A phenylalanine on one of the target's helices sat at the heart of this site, with aliphatic side chains and a tyrosine nearby and charged residues around the edge. The target was a STAS/SEC14 domain-containing protein from Chloroflexota, possibly a single domain of it, and the binder was a helical miniprotein of 88 residues. Every structure and binding effect described here came from computation, not from measurement.

Target sequence: MEWTVSFLSNQQIVVIQTHGVADQTSILEMVKIIPKTMAQYKSRRLLIDHSAISSVSGSIVDIYNRPQELREIGVPSSVKIAEVVLHAHKEHFAFLETVCRNRGFDFLIFDDRESAIQWLTNEPLM

Starting binder: HVSKKDKKKAKKILKVLKKVAKKVFEDPKVSNKTKIAVKYLLEYLKKLVENPDDENKKKLKIVLDIAEMVAPDSDELQKFVKFVKKVL

Folding the sequences together gives this model.
Amino acid sequence: MEWTVSFLSNQQIVVIQTHGVADQTSILEMVKIIPKTMAQYKSRRLLIDHSAISSVSGSIVDIYNRPQELREIGVPSSVKIAEVVLHAHKEHFAFLETVCRNRGFDFLIFDDRESAIQWLTNEPLM
Amino acid sequence: HVSKKDKKKAKKILKVLKKVAKKVFEDPKVSNKTKIAVKYLLEYLKKLVENPDDENKKKLKIVLDIAEMVAPDSDELQKFVKFVKKVL
Repeated sequence: MEWTVSFLSNQQIVVIQTHGVADQTSILEMVKIIPKTMAQYKSRRLLIDHSAISSVSGSIVDIYNRPQELREIGVPSSVKIAEVVLHAHKEHFAFLETVCRNRGFDFLIFDDRESAIQWLTNEPLM
Repeated sequence: HVSKKDKKKAKKILKVLKKVAKKVFEDPKVSNKTKIAVKYLLEYLKKLVENPDDENKKKLKIVLDIAEMVAPDSDELQKFVKFVKKVL
């Protein structure tokens, strides 16, 4: 999996656009850049755009462990995370959404960037 | 010796899950997420029946936790998950 990082200065959103195969190893390599990137831009709003990935893989065990991996890597639970996903991948990411939210992450899945941006900027979250 | 007892226990649990799965798959009001959770439980419980080691027990406990989180719309699956967590 490859990715690019950009920043929407008006909305204060860090954007990670991904391409290729989203597997457990490559997802964790991408996640490792998040704490430094959020600190660099002084932002708590993260958009991960998976609309250009060709496939997603990972076991149900990988999904279950994701919140602990986020904390161990240093992603604060105060960071608001929106993921844009294709319909074909929604079931995989819907399980991830549920597990992450149950473990205290402010995390939602969206069909498109506009909906994700609107949620990230809608109002202050606690 | 322990593995033979554990295998028999896992087979009994699998038999119950197959009955629960039939009801879940036949219920049109149950979400697709819940049906997928049942499919994962079937897969990992079959693995435990074949090899009742600690790794497969740990994996099944993980799948039980996920099923509990994602399937609030099935009382029968919730009861099954809670029962297995108690006896596993």

That phenylalanine was F95. Together with the target's I60, V61, Y64 and V99, it formed a hydrophobic surface bordered by E91, E97, T98, N102 and R103, and the binder covered it with helices 2 and 3. Each round mutated the best binder so far, called the reference, and was judged against it.

The run began with N32K/Y40L in helix 2. N32 had no lasting contact with the target, while Y40 lay against the target's I60 and F95. The pair was predicted to diminish binding severely, and the mutant could not be placed on the target with any confidence. Losing a broad aromatic ring was a plausible cause, but the added lysine could not be excluded.

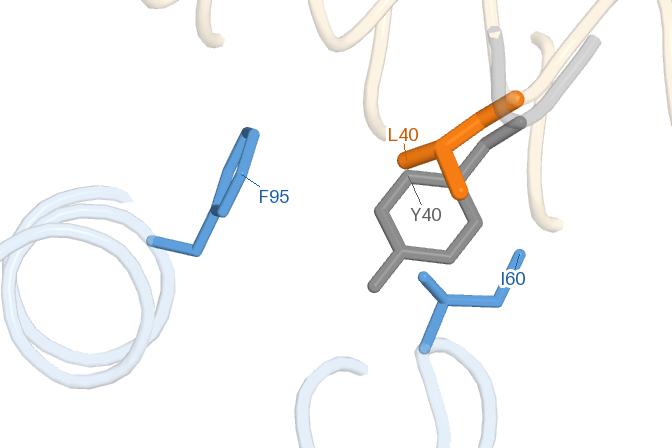
Y40L beside the target's I60 and F95, with the old side chain in gray, the new one in orange and target residues in blue. The close-ups each come from a single predicted structure, whose polar contacts are dashed; the text follows the consensus of the predictions, so the two can differ.

M69G removed a helix 3 side chain that reached the target's Y64, V99 and N102. This was expected to hurt badly, and again no reliable complex emerged. Glycine probably both left that patch uncovered and loosened the helix.

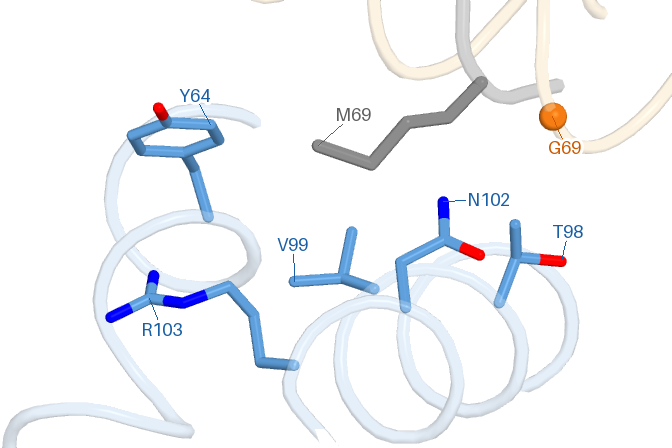
M69G with the target's Y64, T98, V99, N102 and R103.

In K59Y/Q78K, the old K59 only grazed the target's V61, and Q78, in helix 4, made no consistent contact. The mutant was expected to be a stronger binder and became the reference. Y59 rested on V61, while K78 stayed out of the interface. Elsewhere, the binder's K33 gained a salt bridge to the target's E97 and I66 reached V99, though V70 left T98. Better coverage of the valine was the likeliest explanation, but the two mutations were never separated.

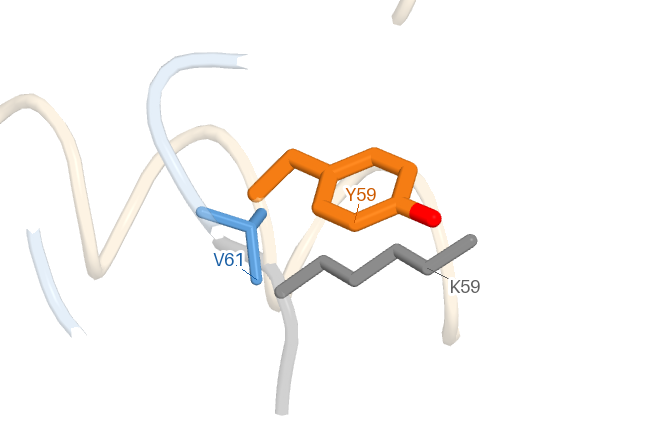
K59Y next to the target's V61.

I36Y/V70H changed an isoleucine touching the target's E91, A94 and F95 and a valine touching F95. Together they were expected to hurt. Y36 kept the same partners and H70 added a hydrogen bond to the target's T98, but the binder's K33 lost its own bond to that threonine. The larger rings may have crowded the space around F95.

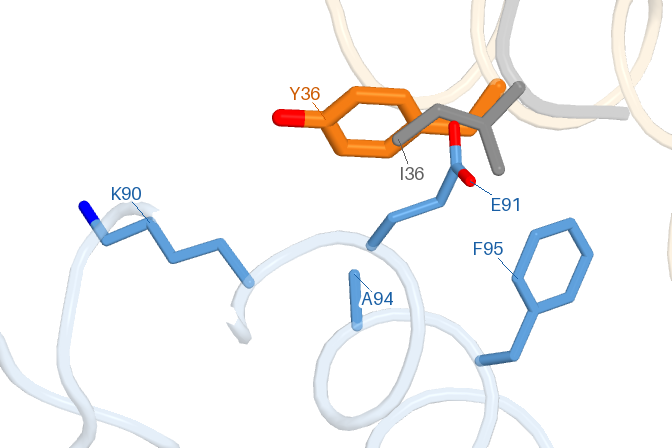
I36Y among the target's K90, E91, A94 and F95.

V63A shortened a side chain that leaned on the target's I60. The alanine version was expected to be a weaker binder. A63 hardly reached I60, and the binder's I66 slipped off the target's V99, suggesting that the valine's bulk helped keep helix 3 seated.

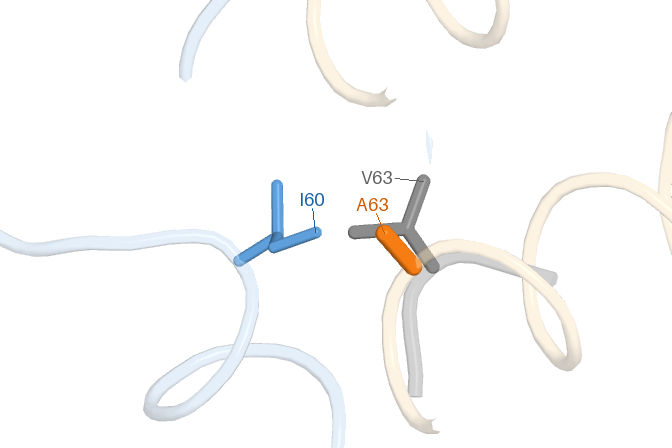
V63A beside the target's I60.

Next came K39I, at a lysine that formed a salt bridge with the target's E91. The predicted effect was a large drop in binding, with no trustworthy model of the complex. Isoleucine cannot pair with a carboxylate, so the charge probably mattered at this edge of the site.

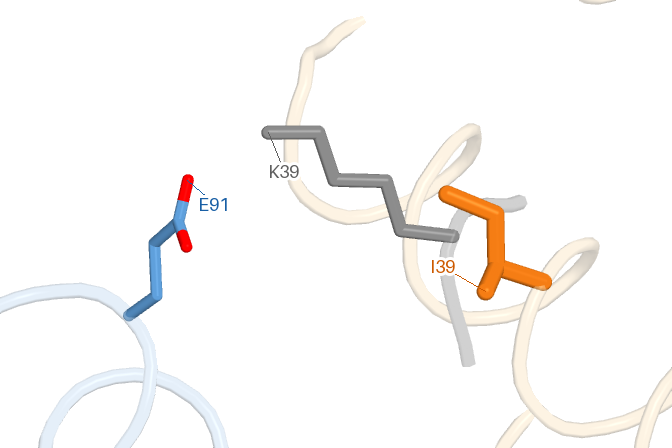
K39I and the target's E91.

I62T put a smaller, polar residue where isoleucine had contacted the target's V61 and Y64. It was predicted to diminish binding. T62 only brushed those residues, and the binder's D65 and K33 lost their hydrogen bonds to the target's Y64 and T98, respectively. Threonine was presumably too small or too polar for this hydrophobic spot.

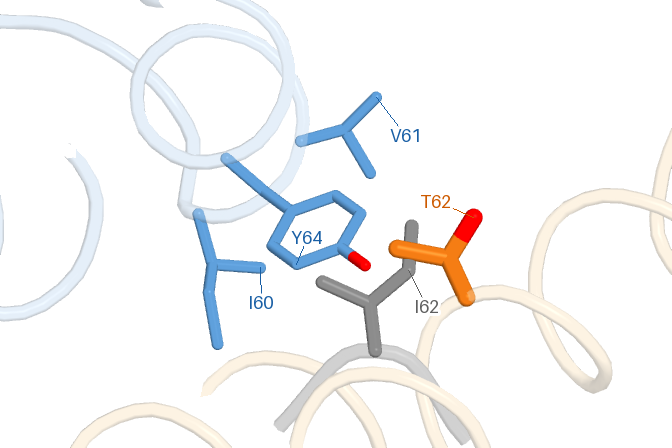
I62T with the target's I60, V61 and Y64.

M69E returned to the methionine, which in this reference lay against the target's V99 and N102. Glutamate was expected to hurt. It formed a salt bridge with the target's R103 but gave up the methionine's contacts, and the bridge from the binder's K33 to E97 disappeared. Taken with the glycine result, this suggested that the position needed nonpolar bulk, for which an ion pair was a poor substitute.

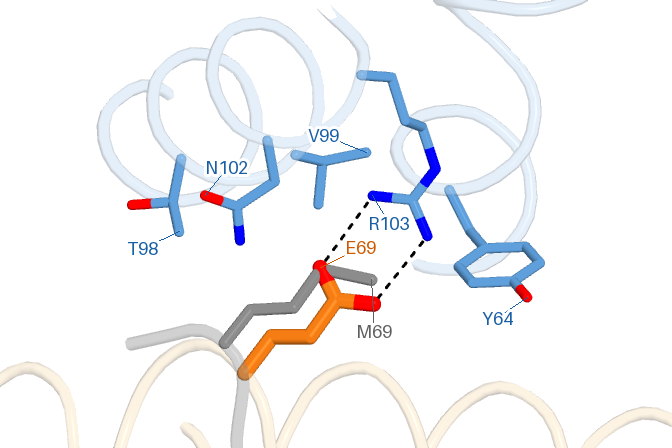
M69E amid the target's Y64, T98, V99, N102 and R103.

Y44H exchanged a tyrosine resting on the target's I60 for a smaller ring. Predicted binding was essentially unchanged, and the reference was retained. H44 made only glancing contact with I60, so the tyrosine's contact apparently contributed little at this stage.

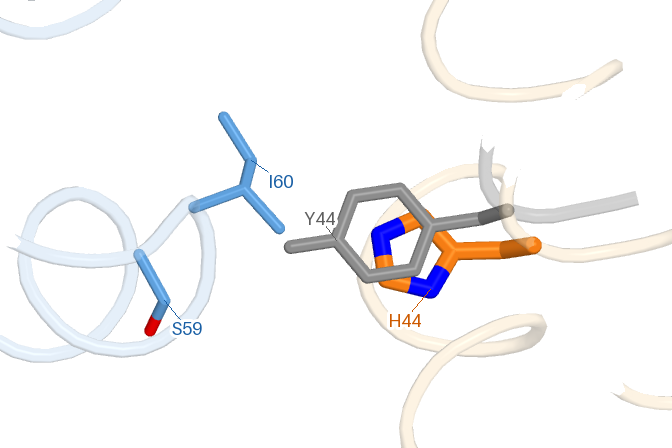
Y44H near the target's S59 and I60.

A37T enlarged an alanine that scarcely reached the target's F95. This was predicted to boost binding greatly, and the mutant became the reference. T37 now pressed against the phenylalanine. The binder's Y40 gained a hydrogen bond to the backbone of the target's H92, Y44 reached V61, and K33 settled against E97. Some contacts were lost, including those of the binder's I36 with F95 and Y59 with V61. The threonine seemed to fill a small gap and reseat helix 2.

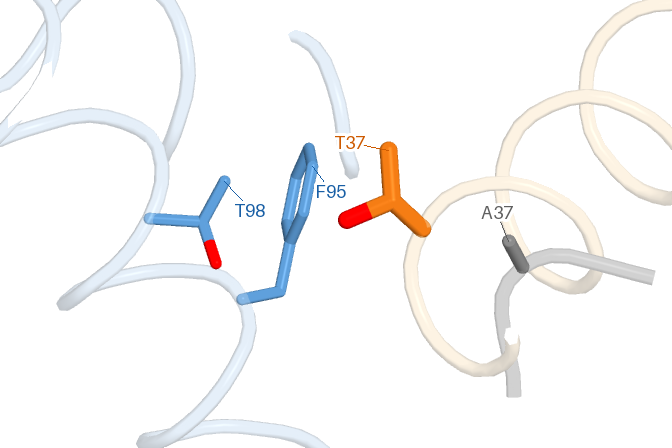
A37T with the target's F95 and T98.

Y40H/Y44K replaced two tyrosines. Y40 touched the target's I60, E91 and F95 and bonded to the H92 backbone, while Y44 covered I60 and V61. The result was expected to be a weaker binder. Its position on the target shifted: H40 kept only E91 and F95, K44 just skimmed E91, and the binder's K39 lost its salt bridge. Uncovering I60 and V61 probably contributed, though neither mutation could be blamed individually.

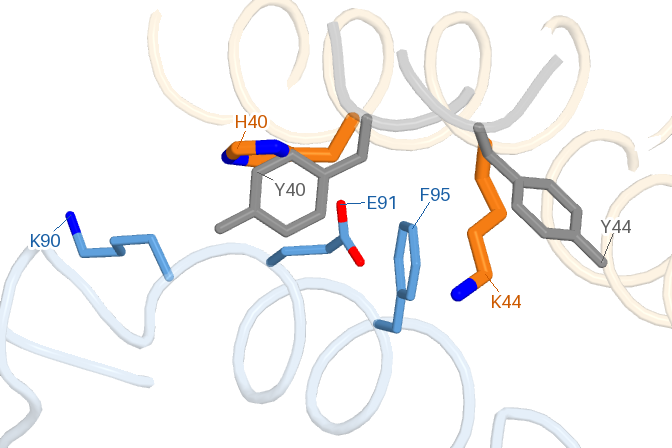
Y40H/Y44K with the target's K90, E91 and F95, the old binder superimposed on the new pose.

K33I/I66L altered the lysine paired with the target's E97 and the isoleucine nestled among I60, Y64 and F95. The combination was expected to hurt considerably. I33 moved onto F95, with no charge to offer E97, and L66 retained only I60 and Y64. The binder's T37 also left F95, and the K39 salt bridge and Y40 hydrogen bond broke. Losing the E97 pairing may have unsettled helix 2, but this round could not distinguish that from an effect of the leucine.

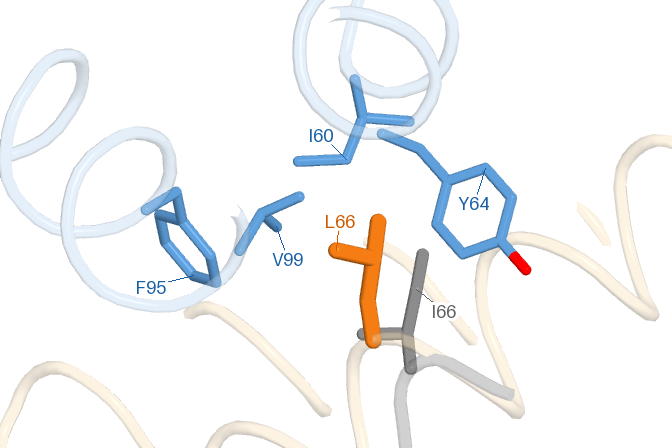
I66L surrounded by the target's I60, Y64, F95 and V99.

L41I swapped isomers at a position in marginal contact with the target's I60. It was predicted to diminish binding sharply. I41 no longer held any target contact, and the binder's K33 and K39 both lost their salt bridges. So faint a contact hardly explained the loss; perhaps the beta-branched side chain disturbed the binder's own helix packing.

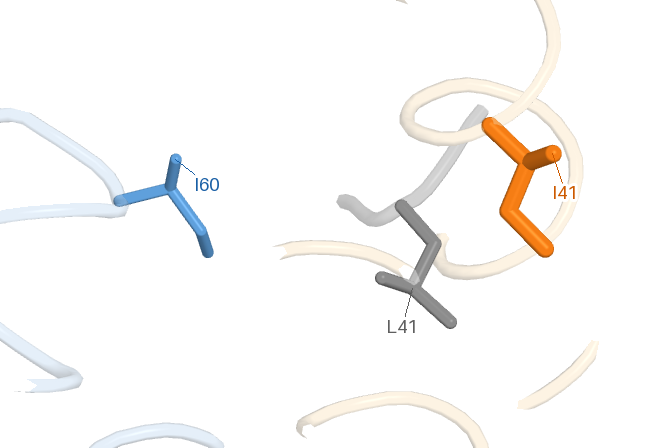
L41I next to the target's I60.

E43K reversed the charge of a residue that had no persistent partner on the target. The mutant was expected to be a much weaker binder. K43 found no partner either, yet the binder's K33 parted from the target's E97 and T37 from F95. Local contacts gave no reason for this, although E43 might have steadied its helix by pairing with nearby lysines.

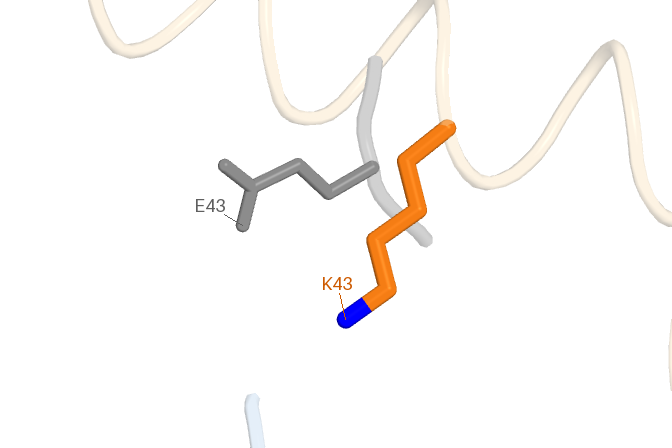
E43K, with no target residue near enough to be drawn.

Y44T/I62V shrank the tyrosine over the target's I60 and V61 and the isoleucine against Y64. Binding was predicted to diminish substantially. T44 fell out of contact, whereas V62 touched I60, V61 and Y64. The binder's K33 again lost E97, and T37 lost F95. The missing ring at 44 looked the likelier cause, though neither mutation was tested alone.

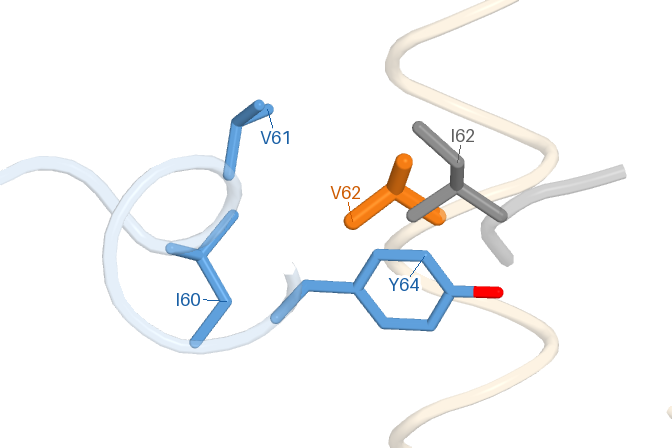
I62V with the target's I60, V61 and Y64.

Y40F/D65K removed the hydroxyl of the tyrosine bonded to the target's H92 backbone and replaced the aspartate bonded to the target's Y64. These changes were expected to hurt a great deal. F40 kept its contacts with I60, E91 and F95, and K65 still touched Y64, but both hydrogen bonds were gone. Either loss could have mattered, as could placing a positive charge near the target's R103.

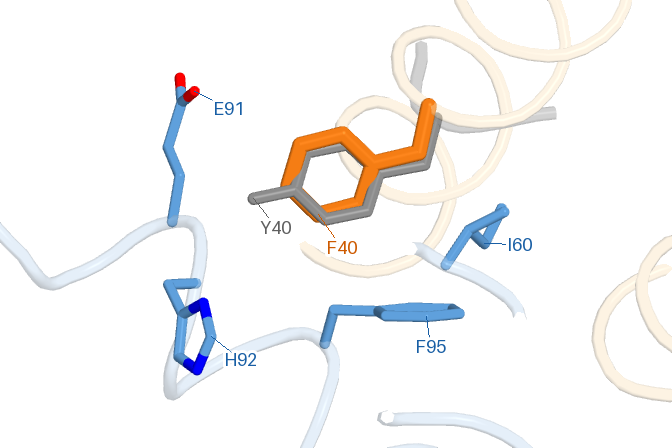
Y40F among the target's I60, E91, H92 and F95.

Y44F took the hydroxyl off the tyrosine lying on the target's I60 and V61. This was expected to help, and it was carried forward as the reference. F44 kept both contacts, and the binder's Y59 returned to V61. A wholly nonpolar ring probably suited these aliphatic neighbors better, though the earlier tolerance of histidine, before T37 was in place, suggested that the preference depended on context.

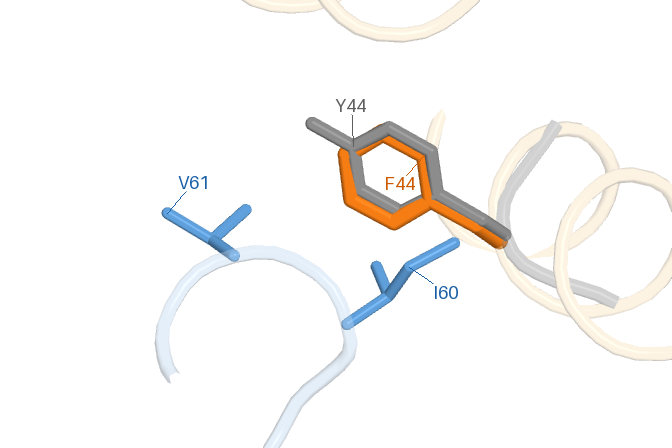
Y44F beside the target's I60 and V61.

I66L was then tried alone, at the isoleucine touching the target's I60, Y64 and F95. It was expected neither to help nor to hurt appreciably, so the reference stood. L66 held Y64 and F95 while releasing I60. This tolerance pointed to K33I as the main problem in the earlier pair, although the two references differed at position 44.

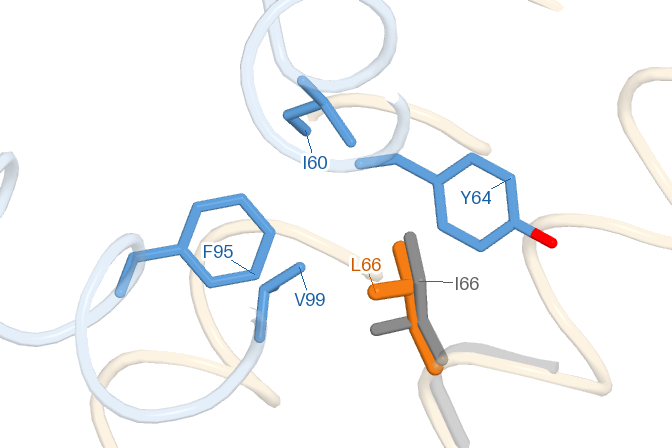
I66L with the target's I60, Y64, F95 and V99.

The best design overall combined A37T, Y44F, K59Y and Q78K. It was expected to be a far stronger binder than the starting design, and its interface was modelled with confidence.

Final binder: HVSKKDKKKAKKILKVLKKVAKKVFEDPKVSNKTKITVKYLLEFLKKLVENPDDENKKYLKIVLDIAEMVAPDSDELKKFVKFVKKVL

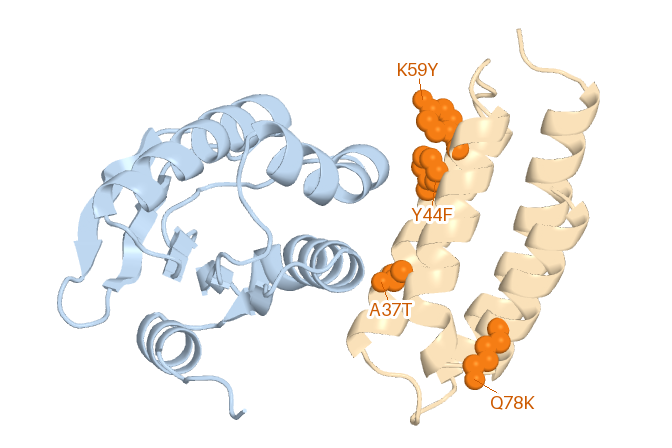
The whole final complex, with the target in pale blue, the binder in pale orange and side chains that differ from the start as orange spheres.

For this target, the predictions favored close-fitting cover of the hydrophobic surface. The target's F95 was best served by a modestly sized threonine at binder position 37, with Y40 alongside and isoleucine or leucine at 66. Over the target's I60 and V61, they favored phenylalanine at 44, valine over alanine at 63, and probably tyrosine at 59. The target's Y64, V99 and N102 called for nonpolar bulk, supplied by the binder's I62 and M69.

Around the edge, the favored design paired lysines at 39 and 33 with the target's E91 and E97. Its Y40 bonded to the H92 backbone, and its D65 engaged both Y64 and R103. Of these four binder residues, only K39 was mutated on its own, so the case for the others was less direct. The predictions argued against removing those polar partners, making 62 or 69 small or polar, and putting larger rings at 36 and 70 together. They also favored keeping L41 and E43, where substitutions were costly despite little or no direct contact with the target.